Changing a Minibinder Against an S-Layer Associated Endoglucanase

The target was the S-layer associated multidomain endoglucanase of Caldanaerobius polysaccharolyticus.

Target sequence: GSHMVNMVSNPGFEDGLDSWQDWQQDMSAVPEAAHNGALGLKIGGGKAAGGGQDIPLKPNTTYILGAWAKFDSKPAGTFDVVVQYHLKDANNTYVQHILNFNETDWTYKQLLFTTPDVFGSTPQLALWKGDTSKANLYVDDVYLVEV

Starting binder sequence: MRKLLASAEENGVSLKLYKDGDSYEVEFDIEDKEDKELFKSFPTGGKSDKSFPVKSEEEAASKMAFASHQKDFSKDLRKVLKAFVDKIEEVIDQ

Modelled complex:
């Protein structure tokens, strides 16, 4: 069944960039990026950029990762919403759960994943615009919810 | 014949971008075992100890910039990743 607790802090950007790391200083909470509410996140075009937050997750637990996103013009690459971490194994296996976006209309995507018995690192949720074109990326309403 | 486009090297970390015809490849040599295993898991899924393909200079810069923000990597690795991104961006801007 559905669960009410979103593990993402400030998931709709209504508190600006509170709780979000901004790695290239290209992120802003602005009205034109809103899918719902007053604000959404804009990641400016011209180079790869993004940010994220560290989110401890429960072991052996299934989550839904979801988000709304669009570019304001046709991109050459993608915007990725990623939950990632290392396993605690001999090879430090890196695990990524990735939503890819390249659409120019508001699009919702989601995936399900189940966490390991033991984490090698604290999970990171990343909002990564890998696209390097002039297109701006808008993202809003980022969900990471226990099933 | 492959051509070296960009490189950065310091403190046991070496990152190089090559072009060979229409193909691009990032080559890496990382002495620290923990950094090496963590880094190669990122772009190769742990399947290559030395290199991975990219589609363009822009993709190389994008992937390496993303990698430079992985806090599990040592400060030395992150520093060289950032320097490498700067070198690739110089090539793109030419």
């Amino acid at each position: 069944g559905s669960h009410m607790v979103n593990m993402v802090s400030n998931p709709g950007f209504e508190d600006g960039l509170d709780s979000w790391q901004d790695w290239q200083q290209d992120m802003s909470a602005v009205p034109e990026a809103a899918h719902n509410g007053a604000l959404g996140l804009k990641i400016g075009g011209g180079k790869a950029a993004g940010g994220g937050q560290d989110i401890p997750l429960k072991p052996n637990t299934t989550y839904i990762l979801g988000a709304w996103a669009k570019f304001d013009s046709k991109p050459a690459g993608t915007f990725d919403v990623v939950v990632q971490y290392h396993l605690k194994d001999a090879n430090n296996t890196y695990v990524q759960h990735i939503l890819n976006f390249n659409e120019t209309d508001w699009t919702y995507k989601q995936l399900l994943f189940t966490t390991p018995d033991v984490f090698g690192s604290t999970p990171q949720l990343a909002l990564w615009k890998g696209d390097t074109s002039k297109a701006n990326l808008y993202v809003d309403d980022v969900y990471l919810v226990e099933v | 014949m492959r051509k070296l486009l960009a490189s950065a090297e310091e403190n046991g970390v070496s990152l190089k971008l090559y072009k060979d015809g229409d193909s691009y490849e990032v080559e890496f040599d990382i002495e620290d075992k923990e950094d090496k295993e963590l880094f190669k898991s990122f772009p190769t899924g742990g399947k290559s100890d030395k290199s991975f393909p990219v589609k363009s200079e822009e993709e190389a810069a994008s992937k390496m910039a993303f990698a430079s923000h992985q806090k599990d990597f040592s400060k030395d690795l992150r520093k060289v990743l950032k320097a490498f991104v700067d070198k690739i961006e110089e090539v793109i801007d030419q």

The structures and binding effects described here, however plausible, were predicted rather than measured.

Round 1 made the binder change F42W, which, per the model, probably left recognition of the target intact. F42, in helix 1, rested against target Y94, and tryptophan did the same, so the larger ring apparently added little. The starting design remained the current lead.

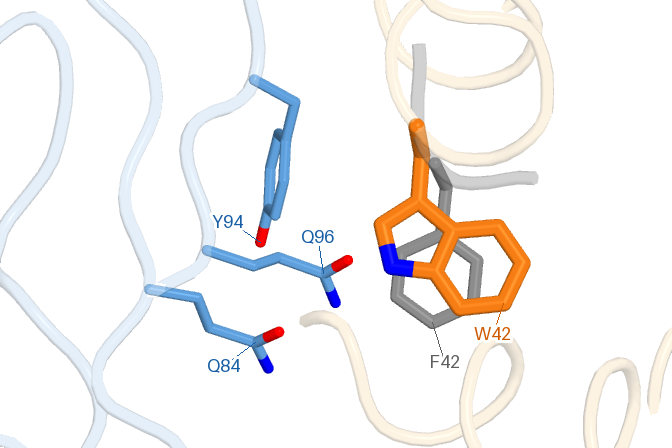
F42W near target Q84, Y94 and Q96, with the old side chain gray, the new one orange and target residues blue. Throughout, dashed lines are the polar contacts of just the one model drawn; the text goes by what most predictions agree on, which may be fewer bonds.

In round 2, the modeled complex suggested that L38V+Q70M loosened binding relative to the current lead. In helix 1, L38 touched target H86 and N92, whereas the shorter valine touched N92 and Y94. Binder loop residue Q70 had hydrogen-bonded to target Q84 and Y94, but methionine, lacking the amide, merely leaned on Y94. Either loss could have mattered, and neither change was kept.

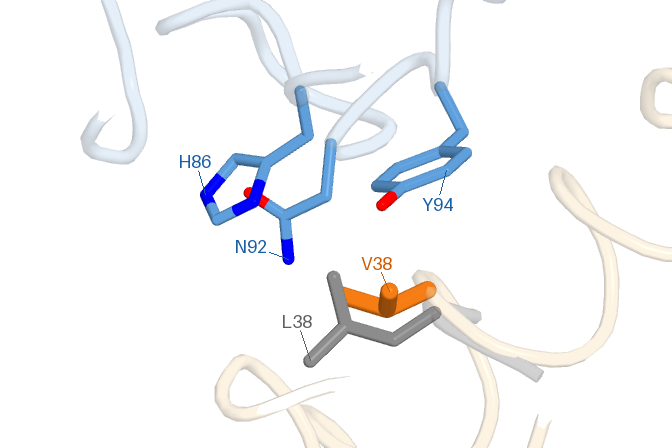
L38V with target H86, N92 and Y94.

For the D72E+R78K variant of round 3, predicted affinity declined. Binder loop residue D72 lay against target H86 and hydrogen-bonded to S121, while the longer glutamate only rested on S121. Position 78, in helix 3, had no steady target contact with either side chain, making the loop change the likelier cause. The pair was discarded.

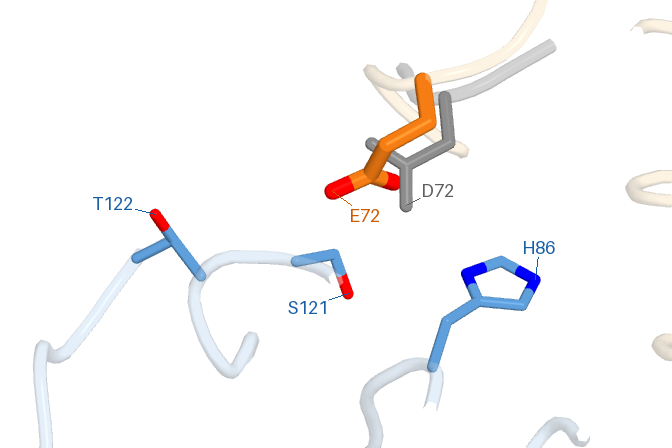
D72E with target H86, S121 and T122.

Round 4 tried D72N alone, and per the model it probably impaired recognition. Asparagine, similar in size to aspartate but uncharged, hydrogen-bonded to target H86 and lost the bond to S121. That seemed a poor exchange, and D72 stayed.

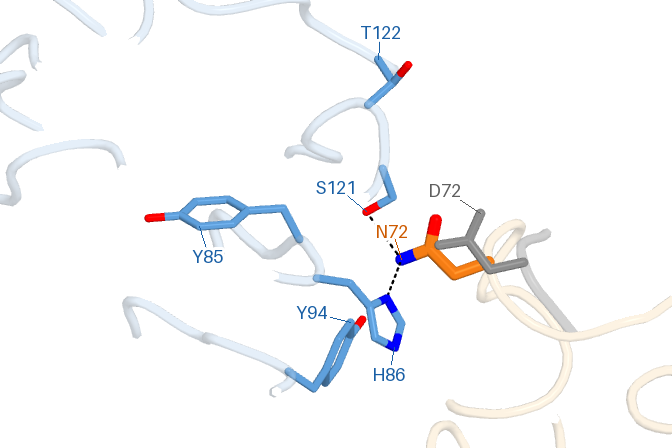
D72N with target Y85, H86, Y94, S121 and T122.

Modeling in round 5 suggested that L38F+D72Q loosened binding greatly. The original residues had together engaged target H86, N92 and S121. With both enlarged, the binder could not be placed reliably on the target, leaving no trustworthy contacts to explain the loss or divide the blame. Both changes were dropped.

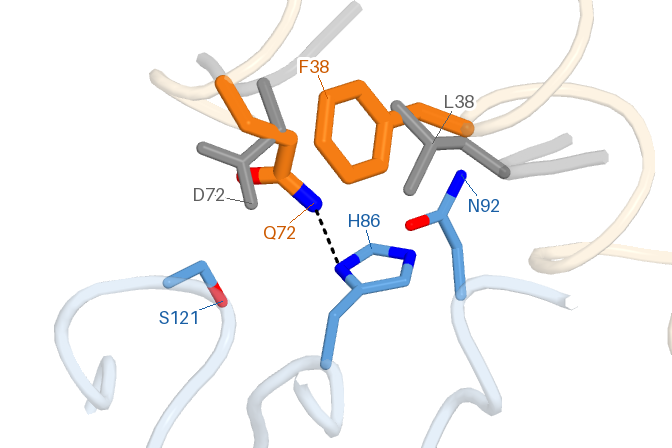
L38F+D72Q with target H86, N92 and S121.

For F42T+A65S, in round 6, computed affinity fell. Threonine still touched target Y94 but offered less surface than a phenyl ring. In helix 2, serine kept the contact of A65 with target W128 and added a hydrogen bond to Q24. The added bond did not rescue the pair, whose effects could not be separated, and the current lead stood.

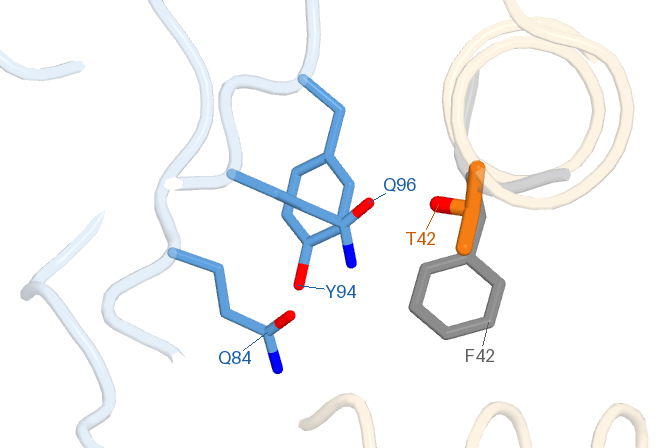
F42T with target Q84, Y94 and Q96.

Round 7 introduced E10G+E58D, which probably enhanced recognition, according to the model. Position 10, in strand 1, made no lasting target contact before or after. At position 58, in helix 2, the shorter aspartate kept both the negative charge and the contact with target T132. The contacts did not explain the gain, and both changes entered the current lead.

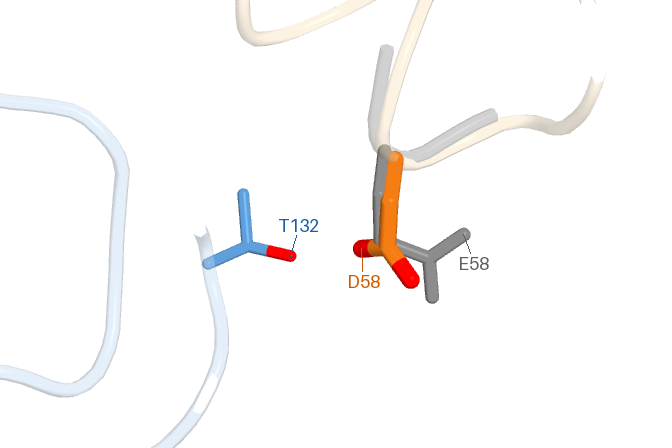
E58D with target T132.

In round 8, modeling suggested that F66K+K71R made binding far weaker than in the current lead. F66, in helix 2, had nestled against target W23, A126 and W128. Binder loop residue K71 had formed a salt bridge with target D54 and a hydrogen bond to the T122 backbone. The variant had no dependable placement and was rejected. Putting a charge against a nonpolar patch was a plausible cause, although K71R could have contributed.

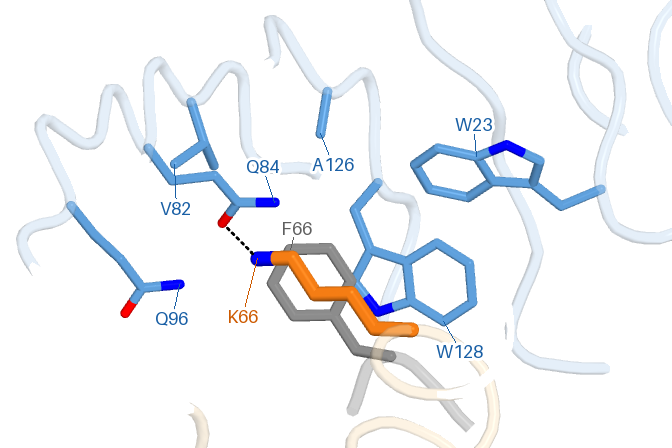
F66K with target W23, V82, Q84, Q96, A126 and W128.

For the E37L+P43K variant of round 9, predicted affinity improved. Both positions lay in helix 1. E37 had grazed target N91, and leucine brushed A90, N91 and N92, while position 43 made no steady contact in either form. Elsewhere, the backbone of binder H69 gained a hydrogen bond to target Q124. The added nonpolar surface or a backbone freed from proline might have helped, but neither was tested alone. Both changes were carried forward.

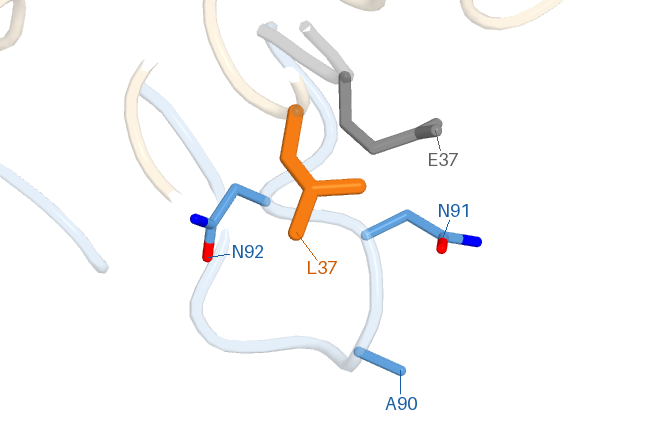
E37L with target A90, N91 and N92.

Round 10 tested A65S+E89K, which the model indicated probably impaired recognition. Serine again touched target W128 and hydrogen-bonded to Q24. In helix 3, lysine lost the faint contact of E89 with target K47, while binder L37 settled against target N91. The cost of stripping water from a hydroxyl, or repulsion between the lysines, could have outweighed the new contacts. The pair was set aside.

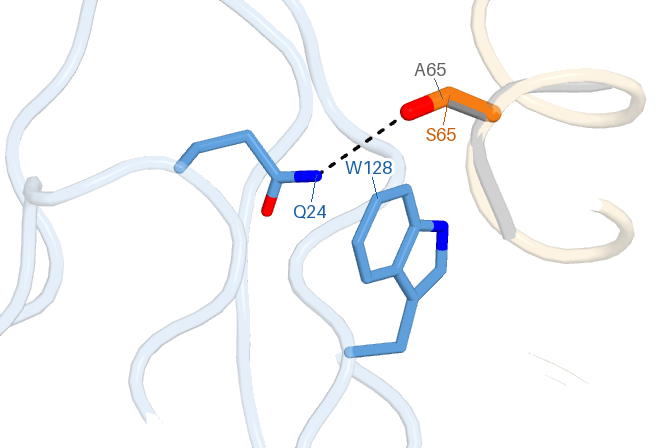
A65S with target Q24 and W128.

The modeled complex in round 11 suggested that F42I loosened binding. In the current lead, F42 reached target Y94 and Q96, but isoleucine reached only Y94. Together with the tryptophan and threonine results, this implied that a flat aromatic ring suited the site better than a branched side chain, even a hydrophobic one. F42 was retained.

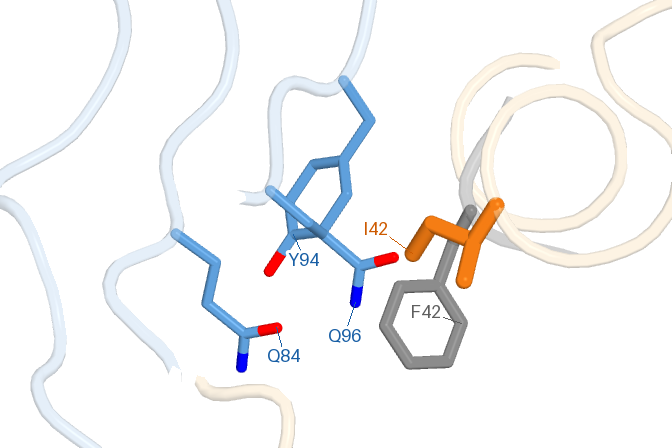
F42I with target Q84, Y94 and Q96.

For S62Q, in round 12, predicted affinity held steady. S62, in helix 2, hydrogen-bonded to target W128 and to the backbone of G130. Glutamine kept the W128 bond and still lay against G130 without bonding to it, suggesting that the backbone bond was dispensable here. The change was not adopted.

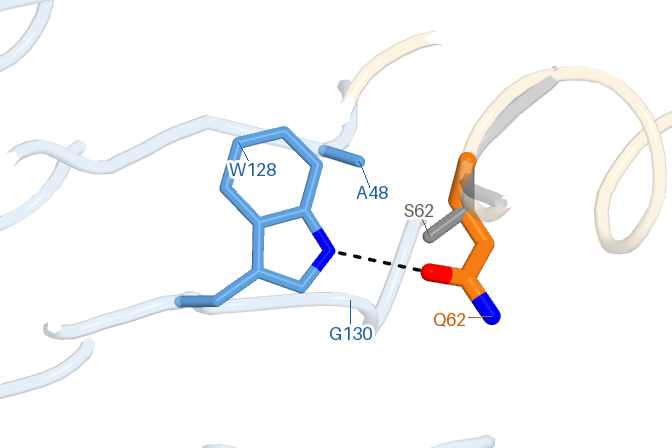
S62Q with target A48, W128 and G130.

Per the model, S23E in round 13 probably left recognition intact. This binder position, in strand 3, had no stable contact with the target as either serine or glutamate. Binder F42 lost its contact with target Q96 at no evident cost, and the current lead was unchanged.

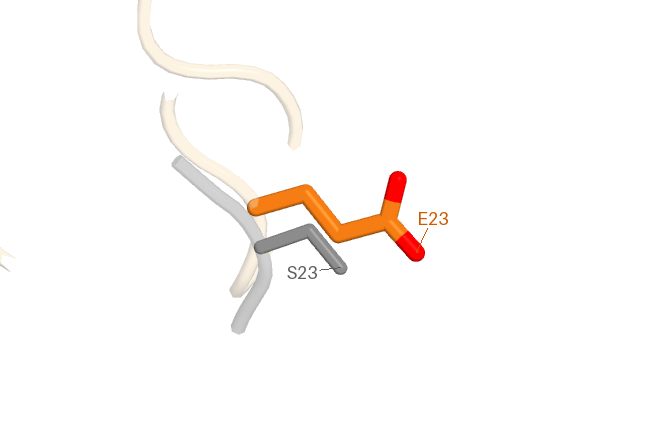
S23E, with no target residue close enough to be drawn.

In round 14, the modeled complex suggested that L38Y+H69M weakened binding. Tyrosine preserved the contacts of L38 with target H86 and N92. In helix 2, methionine stayed against target W23 but lost the hydrogen bonds that H69 had made to target Q24 and, through its backbone, Q124. Binder F42 and K71 also lost packing against target Q96 and D54, respectively. The missing hydrogen bonds offered one explanation, though tyrosine could not be cleared, and neither change was kept.

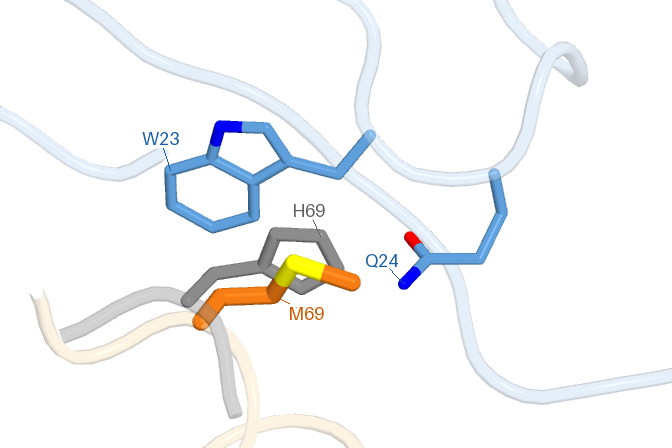
H69M with target W23 and Q24.

For the D72K variant of round 15, computed affinity declined sharply. In the current lead, D72 hydrogen-bonded to target H86 and S121. Lysine touched both but bonded instead to the backbone of target G120. Binder S41 gained a hydrogen bond to the target N92 backbone, and binder F42 lost contact with target Q96. A flexible, positively charged chain apparently compensated poorly for the bonds it removed, and it was rejected.

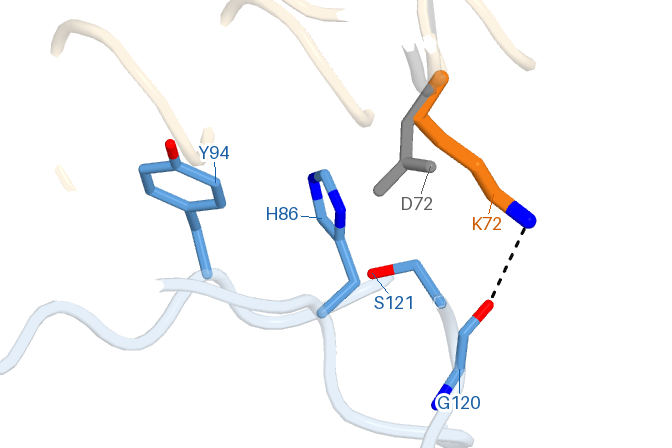
D72K with target H86, Y94, G120 and S121.

Round 16 combined S41Y+D58H, which, per the model, probably impaired recognition severely. S41, in helix 1, had hydrogen-bonded to the backbone of target Y94, whereas tyrosine simply pressed against that residue. Histidine kept the contact of D58 with target T132 but removed the negative charge. Replacing a small hydrogen-bonding group with a bulky ring may have been costly, although the pairing left this uncertain. Both changes were discarded.

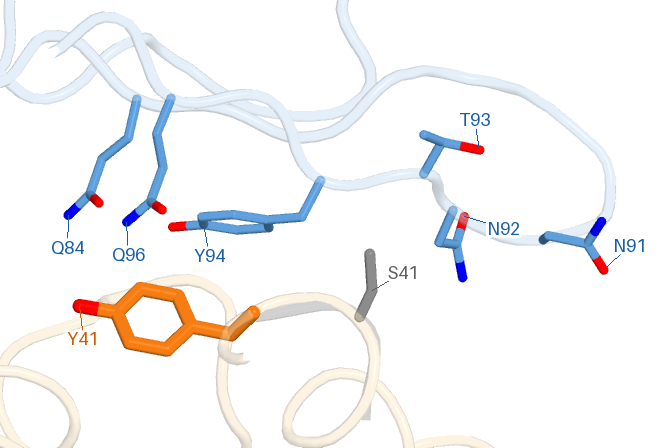
S41Y with target Q84, N91, N92, T93, Y94 and Q96.

The modeled complex in round 17 suggested that D72W tightened binding relative to the current lead. Tryptophan gave up the hydrogen bonds to target H86 and S121 and spread across Q84, H86 and Y94. Its broad ring plausibly repaid the lost bonds with packing that the other replacements could not supply.

The rest of the interface adjusted too. Binder S41 gained a hydrogen bond to the target N92 backbone, D58 gained one to target T132, and F66 reached target Q84. Binder F42 lost contact with target Q96, H69 lost its backbone bond to target Q124, and Q70 lost its bond to target Y94. D72W joined the current lead.

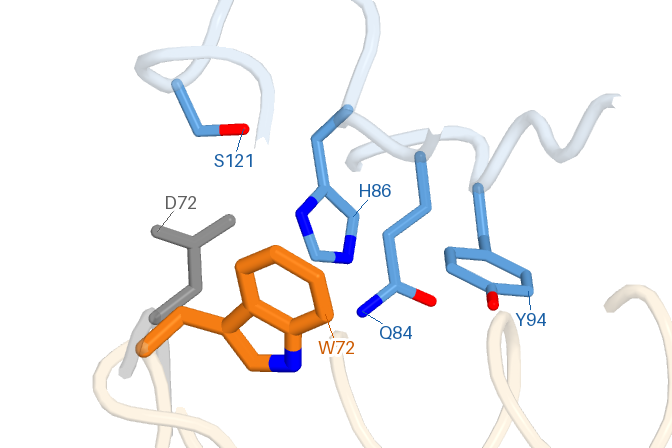
D72W with target Q84, H86, Y94 and S121.

For F66V, in round 18, predicted affinity dropped steeply. F66 had contacted target W23, Q84, A126 and W128, and with valine no reliable bound arrangement emerged. Since valine is also nonpolar, this single change suggested that the site needed the size and shape of the ring, consistent with the earlier lysine variant. F66 was retained.

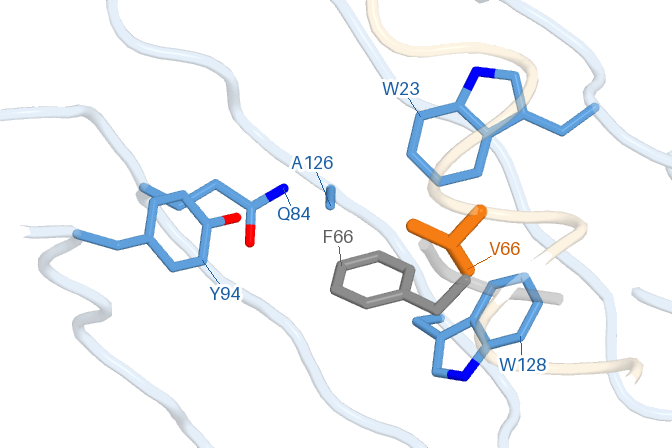
F66V with target W23, Q84, Y94, A126 and W128.

The best design overall came from round 17 and carried E10G+E37L+P43K+E58D+D72W. It was predicted to bind far better than the starting design, and its interface was modeled with confidence.

Final binder sequence: MRKLLASAEGNGVSLKLYKDGDSYEVEFDIEDKEDKLLFKSFKTGGKSDKSFPVKSEDEAASKMAFASHQKWFSKDLRKVLKAFVDKIEEVIDQ

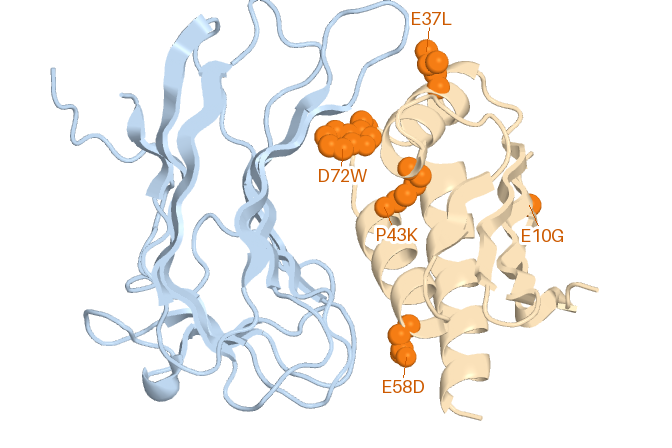
The whole final complex, with the target pale blue, the binder pale orange and side chains that differ from the start as orange spheres.

The predictions favored a binder that met the target's aromatic residues with rings of its own. These were phenylalanine at 66 against target W23, Q84, A126 and W128, tryptophan at 72 against target Q84, H86 and Y94, and phenylalanine or tryptophan at 42 against target Y94. Single changes supported each of these preferences.

Around the rings, the favored design kept polar side chains with specific partners: binder S41 with the target backbone at N92 and Y94, H69 with target Q24, Q70 with target Q84, K71 with target D54, and S62, for which glutamine also served, with target W128. It also kept nonpolar L38 beside target H86 and N92 and small A65 against target W128. Apart from position 62, this evidence came from paired changes and was less certain. Likewise, binder L37 near target N91 and D58 near target T132 were favored only together with their respective partner changes, P43K and E10G.

The predictions argued against valine or lysine at binder position 66, branched side chains at 42, and lysine or asparagine at 72, with glutamate and glutamine there also faring poorly in pairs. Paired changes further cautioned against a bulky ring at 41, serine at 65, methionine at 69 or 70, and replacing L38. A new hydrogen bond did not by itself ensure better predicted binding, and the clearest preference was for broad aromatic contact with the surrounding polar partners largely preserved.